# Reading a minibinder interface on a Panacea domain

A loop tyrosine sits beside a helical phenylalanine on the target, forming an aromatic patch flanked by charged side chains. The target is an antitoxin SocA-like Panacea domain-containing protein from Euryarchaeota, and the binder is a helical minibinder of 90 residues.

Target sequence, possibly one domain of the protein: MSEILKYNKLEKLKELIESMKGKTILTTKDLVLIILYAQNKPIYGRTLLFKEIFLLYMEVLKDYNDFEIQNPNFIPHHYGPYSFDIAEILNQLEWFGYIQRIGRKNSTSEKFELTDKGKNEIKETFEKLPDKLKKEIKRKRKGWDQLGTDGILRYVYQNYEKYKEKSKIKNKYKDIIWGCGRA

Starting binder sequence: MSRKEILEEILQKMLELGDAGADNEEIIINLLQMLDEGGLLDSEEAASEYSMIVEEYIQNNPGLTQAQIDAAKQASKAFRFYVQKEQELQ

Backbone model:
């Protein structure tokens, strides 16, 4: 029995090493830094930031087989999809000076942006992405910013119904007649 | 040895590998071997703790070379990724 477990462990290790050859790993930290790097301006609000990272993961990065992407573990929550992993990473990134939070916490003026340290941290990773992907990330970030918190939540609830089940605000976004055109 | 002491030993090995010009495969093999020997190979808590140890060490040691920093951070990425793959298979 223990010899079988040792063989399985060794074989799993070999498979992991082989699967990582020639592939870039994008961690949850990388996803946060990438979305903030995509435009030279802050993201306004914690809810918008989380939903932009959610859509980056769900709609943009999953189309590319060149990467192994760490799952941010988004779950249904009171204001749409939420990730405790991202919440922890944001605190670490702020603590170590990669990002800064500007404005009063949880206020309407709160915004998030990279410091120079954060830009330097993600620059090489971002520049190694395929040109088509880099352009798509920048385009999507610009569009999501223009939607704002209200618009991005309408899009998410309409297209990702799983994430409505624990929502305290889903009824605000039931006006579907023109909601599809807003996303 | 405590978990923190094991993770600090791993960090020192990664700095040594960085100075030696080790590639990513060599970094990953050494990382996984040392984690296996320490009983930490599938520990999500250890992966998070290692990332914190790396960041604190870099902050407190401005003389580190880029090769040292890259090796330590590559190991952190690989550790997180391995733990996630272990959880998906269970």
């Amino acid at each position: 029995m223990s010899e079988i477990l040792k063989y399985n462990k060794l074989e799993k290790l070999k498979e992991l090493i082989e699967s990582m050859k020639g592939k870039t790993i994008l961690t949850t930290k990388d996803l946060v830094l990438i979305i903030l790097y995509a435009q030279n301006k802050p993201i306004y609000g914690r809810t918008l930031l989380f939903k932009e990272i959610f859509l980056l993961y769900m709609e943009v990065l999953k189309d590319y087989n060149d990467f192994e992407i760490q799952n941010p573990n988004f779950i249904p929550h009171h204001y749409g999809p939420y990730s405790f992993d991202i919440a922890e990473i944001l605190n670490q990134l702020e603590w170590f000076g990669y990002i800064q939070r500007i404005g009063r916490k949880n206020s309407t003026s709160e915004k998030f942006e990279l410091t120079d340290k954060g830009k330097n941290e993600i620059k090489e990773t971002f520049e190694k992405l395929p040109d088509k992907l880099k352009k798509e990330i920048k385009r999507k970030r610009k569009g999501w910013d223009q939607l704002g918190t209200d618009g991005i939540l309408r899009y998410v609830y309409q297209n990702y119904e799983k994430y409505k089940e624990k929502s305290k605000i889903k009824n605000k976004y039931k006006d579907i007649i023109w909601g599809c055109g807003r996303a | 040895m405590s978990r923190k002491e094991i993770l600090e030993e791993i960090l020192q090995k990664m700095l040594e590998l960085g100075d030696a010009g080790a590639d990513n495969e060599e970094i990953i093999i050494n990382l996984l071997q040392m984690l296996d020997e320490g009983g930490l190979l599938d520990s999500e808590e250890a992966a998070s703790e290692y990332s914190m140890i790396v960041e604190e060490y870099i902050q407190n040691n401005p003389g580190l070379t880029q090769a040292q920093i890259d090796a330590a951070k590559q190991a952190s990425k690989a550790f997180r990724f391995y733990v996630q793959k272990e959880q998906e298979l269970q």

Every structure and outcome here reflects a computational view of the interface, and none is a laboratory measurement. Each variant is compared with the working design, the best one so far. Target residues are identified as such, and all others are the binder's.

## 1. R80F

What happens when phenylalanine replaces this arginine in helix 4?

Predicted affinity is higher, and R80F enters the working design. The arginine only grazes target Q70 and I89, whereas the ring rests against target Q70. Firmer packing may outweigh the loss of E25's salt bridge to target K21 and S48's hydrogen bond to target E88.

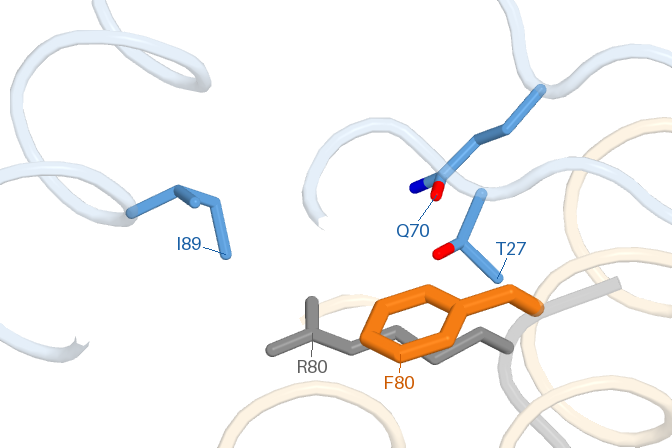
R80F, with the old side chain in gray, the new one in orange, and target T27, Q70 and I89 in blue. The close-ups each come from a single predicted structure, whose polar contacts are dashed; the description keeps to bonds found in a majority of the models.

## 2. I28Y

How does tyrosine compare with isoleucine at this helix 2 position?

It brings a predicted gain and is kept. Isoleucine touches target I17, while tyrosine spans target I17 and M20, probably covering more of that nonpolar surface. E25 also recovers its salt bridge to target K21.

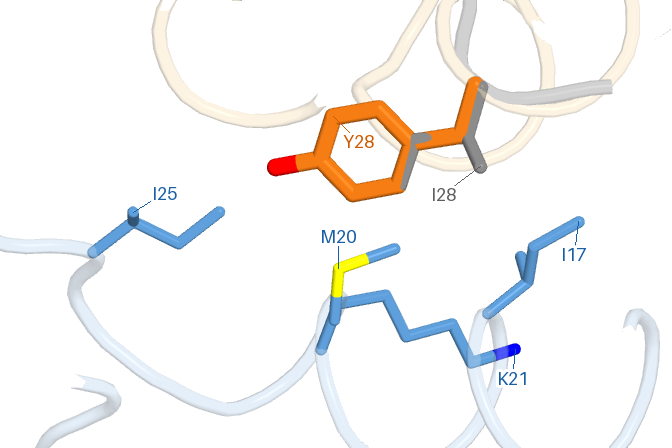
I28Y beside target I17, M20, K21 and I25.

## 3. Q84H

What follows from putting histidine in place of this helix 4 glutamine?

The variant comes out behind in the prediction, so Q84 stays. Glutamine hydrogen-bonds to the backbone of target I69 and N71. Histidine remains against target Q70 and N71 but bonds to target Q70 instead, suggesting that its rigid ring cannot reproduce the amide's backbone pairing.

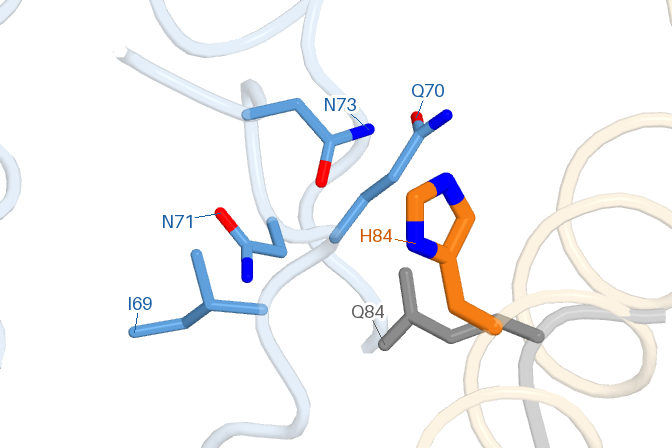
Q84H with target I69, Q70, N71 and N73.

## 4. Y82I

How does the design respond when this helix 4 tyrosine becomes isoleucine?

The change is computed to be favorable and is carried forward. Contact moves from target L13 and L16 to target M20. A smaller aliphatic side chain may fit this hydrophobic face more comfortably than a ring.

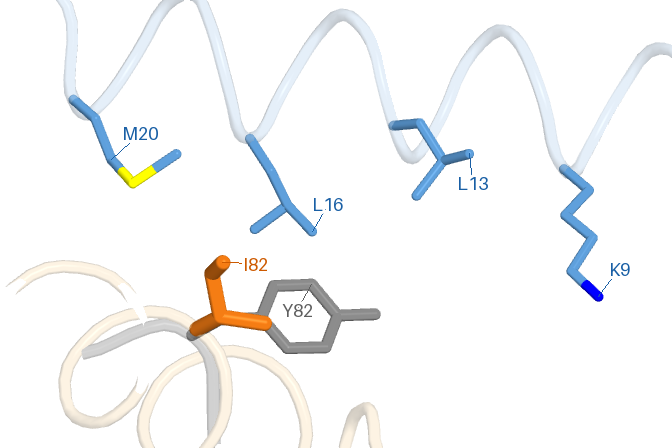
Y82I near target K9, L13, L16 and M20.

## 5. I82L

And if leucine takes that same position?

Predicted affinity is about the same, and I82 remains. The binder shifts, with leucine meeting target I17 instead of target M20. N24 gains a hydrogen bond to the backbone of target G22, while salt bridges to target K9 and K21 disappear, so gains and losses may cancel.

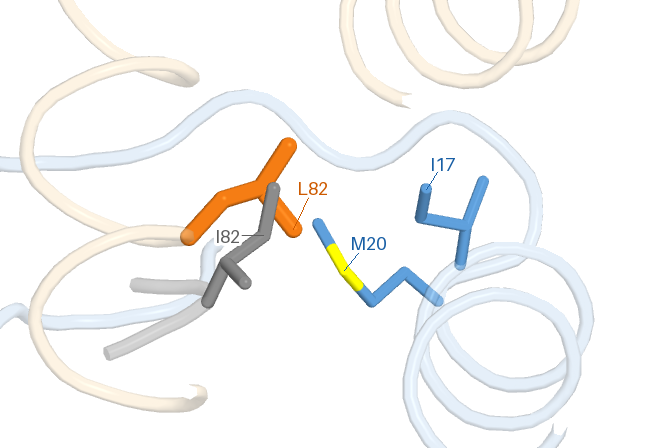
I82L alongside target I17 and M20.

## 6. K77N and F80L

What comes of pairing asparagine at 77 with leucine at 80 in helix 4?

The result is a large predicted loss, and neither change is kept. Asparagine still touches target T27 but lacks lysine's salt bridge to target D30 and its contact with target I25. Leucine lies against target T27, whereas phenylalanine meets target Q70. The missing charge pair is a plausible cause, but the variant does not separate the changes.

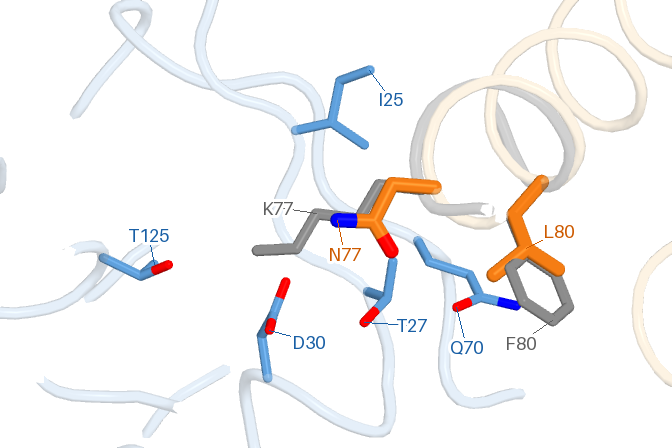
K77N and F80L with target I25, T27, D30, Q70 and T125.

## 7. Q84N

Does the length of the amide side chain at 84 matter?

Predicted affinity is lower with asparagine, so the working design keeps glutamine. The shorter amide bonds to target E68 and gives up the backbone of target I69 and N71, probably for lack of reach. New packing elsewhere, including Q59 against target F96, does not appear to compensate.

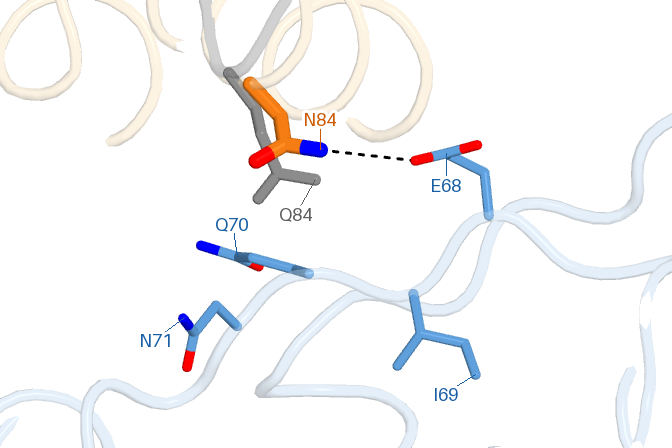
Q84N beside target E68, I69, Q70 and N71.

## 8. K73A

What is the effect of trimming this helix 4 lysine to alanine?

The variant is expected to be a weaker binder and is set aside. Lysine forms a hydrogen bond with target Y98 and a salt bridge with target E121, while alanine makes no lasting contact. In this pose, those interactions seem worth the repulsion from nearby target K29.

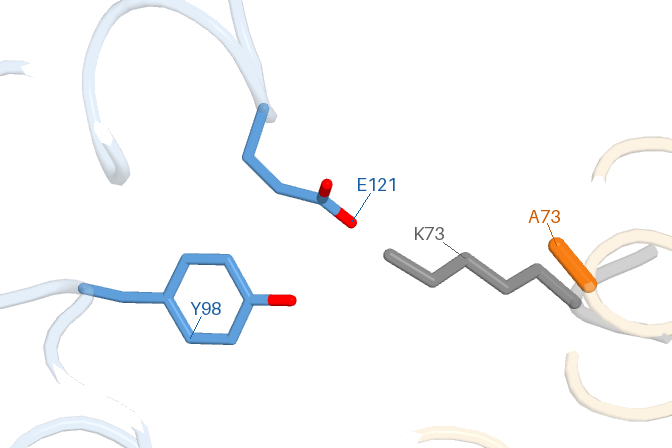
K73A near target Y98 and E121.

## 9. K77R

How does arginine fare in place of lysine at 77?

The prediction is essentially level, and K77 stays. Either residue lies along target I25 and T27 and pairs with target D30, which suggests that a long, positively charged side chain is what counts.

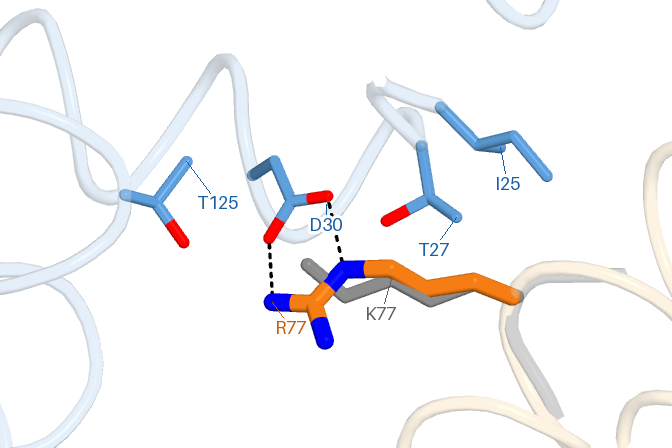
K77R with target I25, T27, D30 and T125.

## 10. L32I

What does moving the branch point of this helix 2 leucine do?

Predicted affinity hardly moves, so L32 is retained. Leucine touches target L16 and I17, and isoleucine touches target L13 and I17, apparently an even hydrophobic trade. E86 loses its salt bridge to target K12 with no evident net cost.

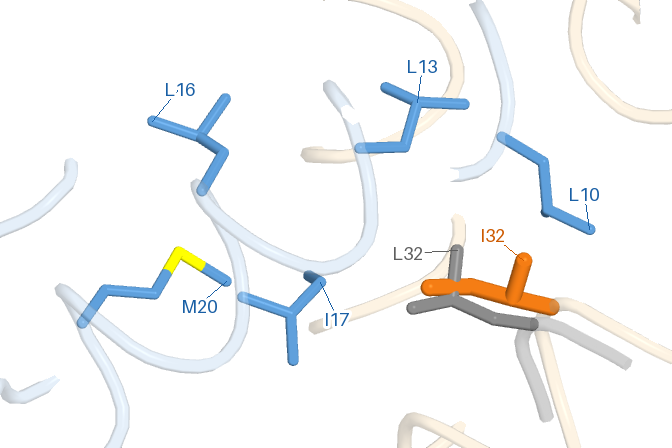
L32I among target L10, L13, L16, I17 and M20.

## 11. E55F

What if this helix 3 glutamate, which faces the target's aromatic patch, becomes phenylalanine?

The change is computed to be strongly unfavorable and is dropped. The ring contacts target K29, F96 and Y98, but cannot make glutamate's salt bridge to target K29 or its hydrogen bond to target Y98. K73 also loses its bond to that tyrosine. Despite its aromatic neighbors, the position seems to need a polar group.

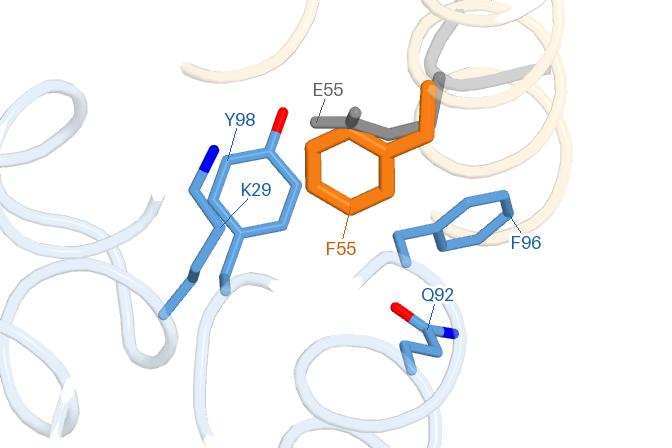
E55F beside target K29, Q92, F96 and Y98.

## 12. L32M

How does a flexible methionine perform at 32?

It roughly ties with leucine in the prediction, leaving the working design as it is. Methionine adds target L13 to the contacts with target L16 and I17, while E86 again parts from target K12. The position appears to tolerate hydrophobic side chains of similar size.

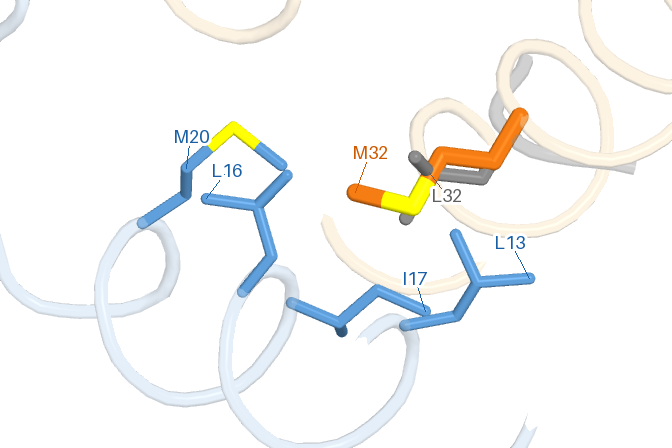
L32M with target L13, L16, I17 and M20.

## 13. Q84R

What happens with a long, positive side chain at 84?

Arginine gives a predicted loss and is not adopted. It forms a salt bridge with target E68 and still bonds to the backbone of target I69, but lets go of target Q70 and N71. Every replacement tried here loses the bond to the backbone of target N71, pointing to that bond as glutamine's likely advantage.

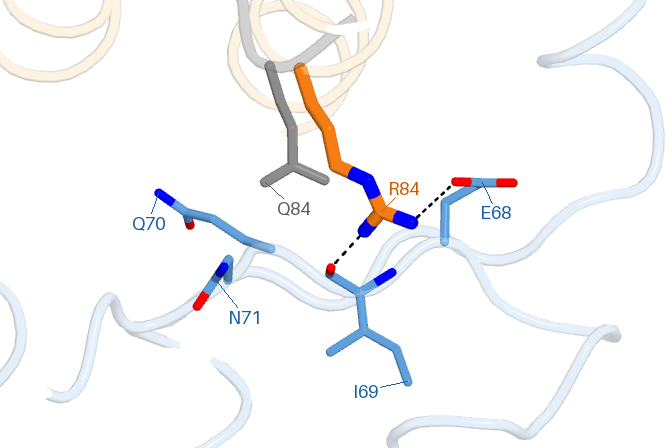
Q84R near target E68, I69, Q70 and N71.

## 14. E44K and E55S

What results when these helix 3 glutamates become lysine and serine?

The variant comes out ahead in the prediction, and both changes join the working design. K44 turns a like-charge encounter with target D85 into a salt bridge. S55 trades glutamate's salt bridge to target K29 for a hydrogen bond, and also bonds to target E121, which glutamate probably repels. Its backbone bonds to target Y98.

The binder also shifts: N24 reaches the backbone of target K21, while D36 loses its salt bridge to target K9 and K73 its bond to target Y98. Relief of charge repulsion may explain the gain, but neither change can be credited alone.

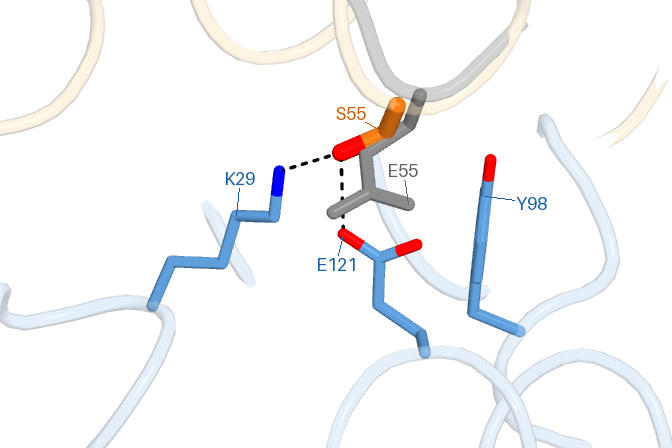
E55S with target K29, Y98 and E121, the old binder laid onto the new pose.

## 15. I29V and D36G

How do valine at 29 and glycine at 36 affect helix 2's side of the interface?

Together they are computed to be about neutral, and neither is carried forward. Valine preserves isoleucine's contact with target I17, while glycine gives up aspartate's salt bridge to target K6. L41's contact with target L13 and E56's backbone bond to target Y98 also vanish. The contacts do not explain why these losses cost so little.

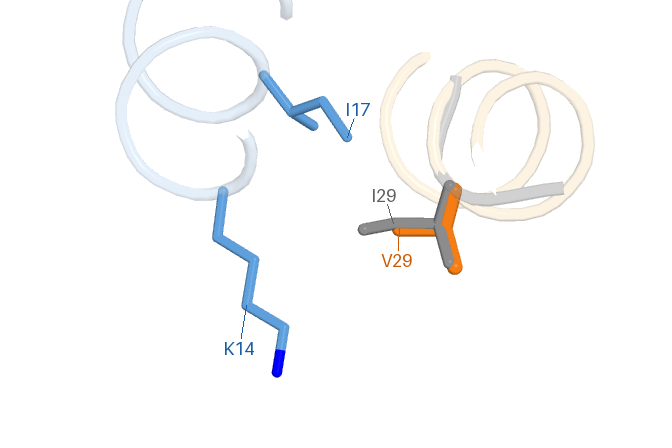
I29V beside target K14 and I17.

## 16. Q59Y

What does tyrosine do in place of this helix 3 glutamine?

Predicted affinity is little changed, so Q59 stays. Glutamine touches target Y98 and K117, and hydrogen-bonds to target E121 and the backbone of target K117. Tyrosine merely leans on target K117, so those bonds may add little overall.

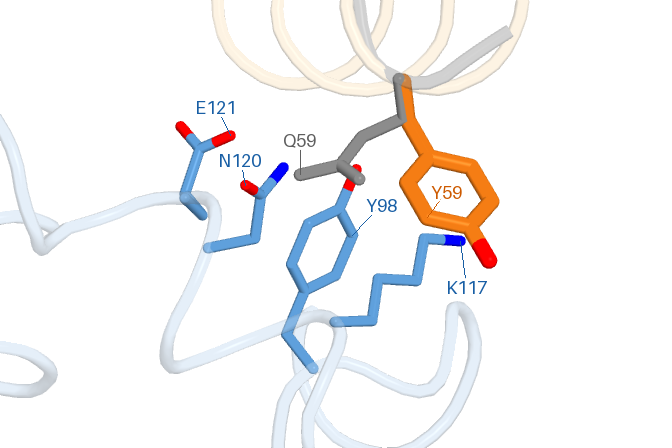
Q59Y with target Y98, K117, N120 and E121.

## The resulting design

The best design overall carries I28Y, E44K, E55S, R80F and Y82I. It comes out far ahead of the start in the prediction, and its interface is modelled with confidence.

Final binder sequence: MSRKEILEEILQKMLELGDAGADNEEIYINLLQMLDEGGLLDSKEAASEYSMIVSEYIQNNPGLTQAQIDAAKQASKAFFFIVQKEQELQ

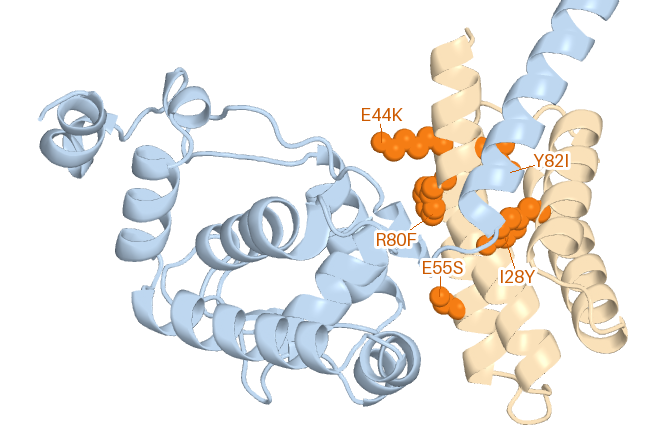
The whole final complex, with the target in pale blue, the binder in pale orange, and side chains that differ from the start as orange spheres.

## What this target wants from a binder

Along the target's hydrophobic stretch of L13, L16, I17 and M20, the predictions favor tyrosine at binder position 28 and isoleucine or leucine at 82. Leucine, isoleucine and methionine serve about equally at 32.

In helix 4, they favor lysine or arginine at 77 opposite target D30, phenylalanine at 80 against target Q70, and glutamine at 84. In helix 3, they favor K44 opposite target D85 together with a small, polar S55 among target K29, Y98 and E121.

The predictions argue against phenylalanine at 55, K77N combined with F80L, alanine at 73, and histidine, asparagine or arginine at 84. The preferences at 73 and 84 come from before the pose shift of variant 14, and neither residue is among the final contacts, so they may depend on how the binder sits.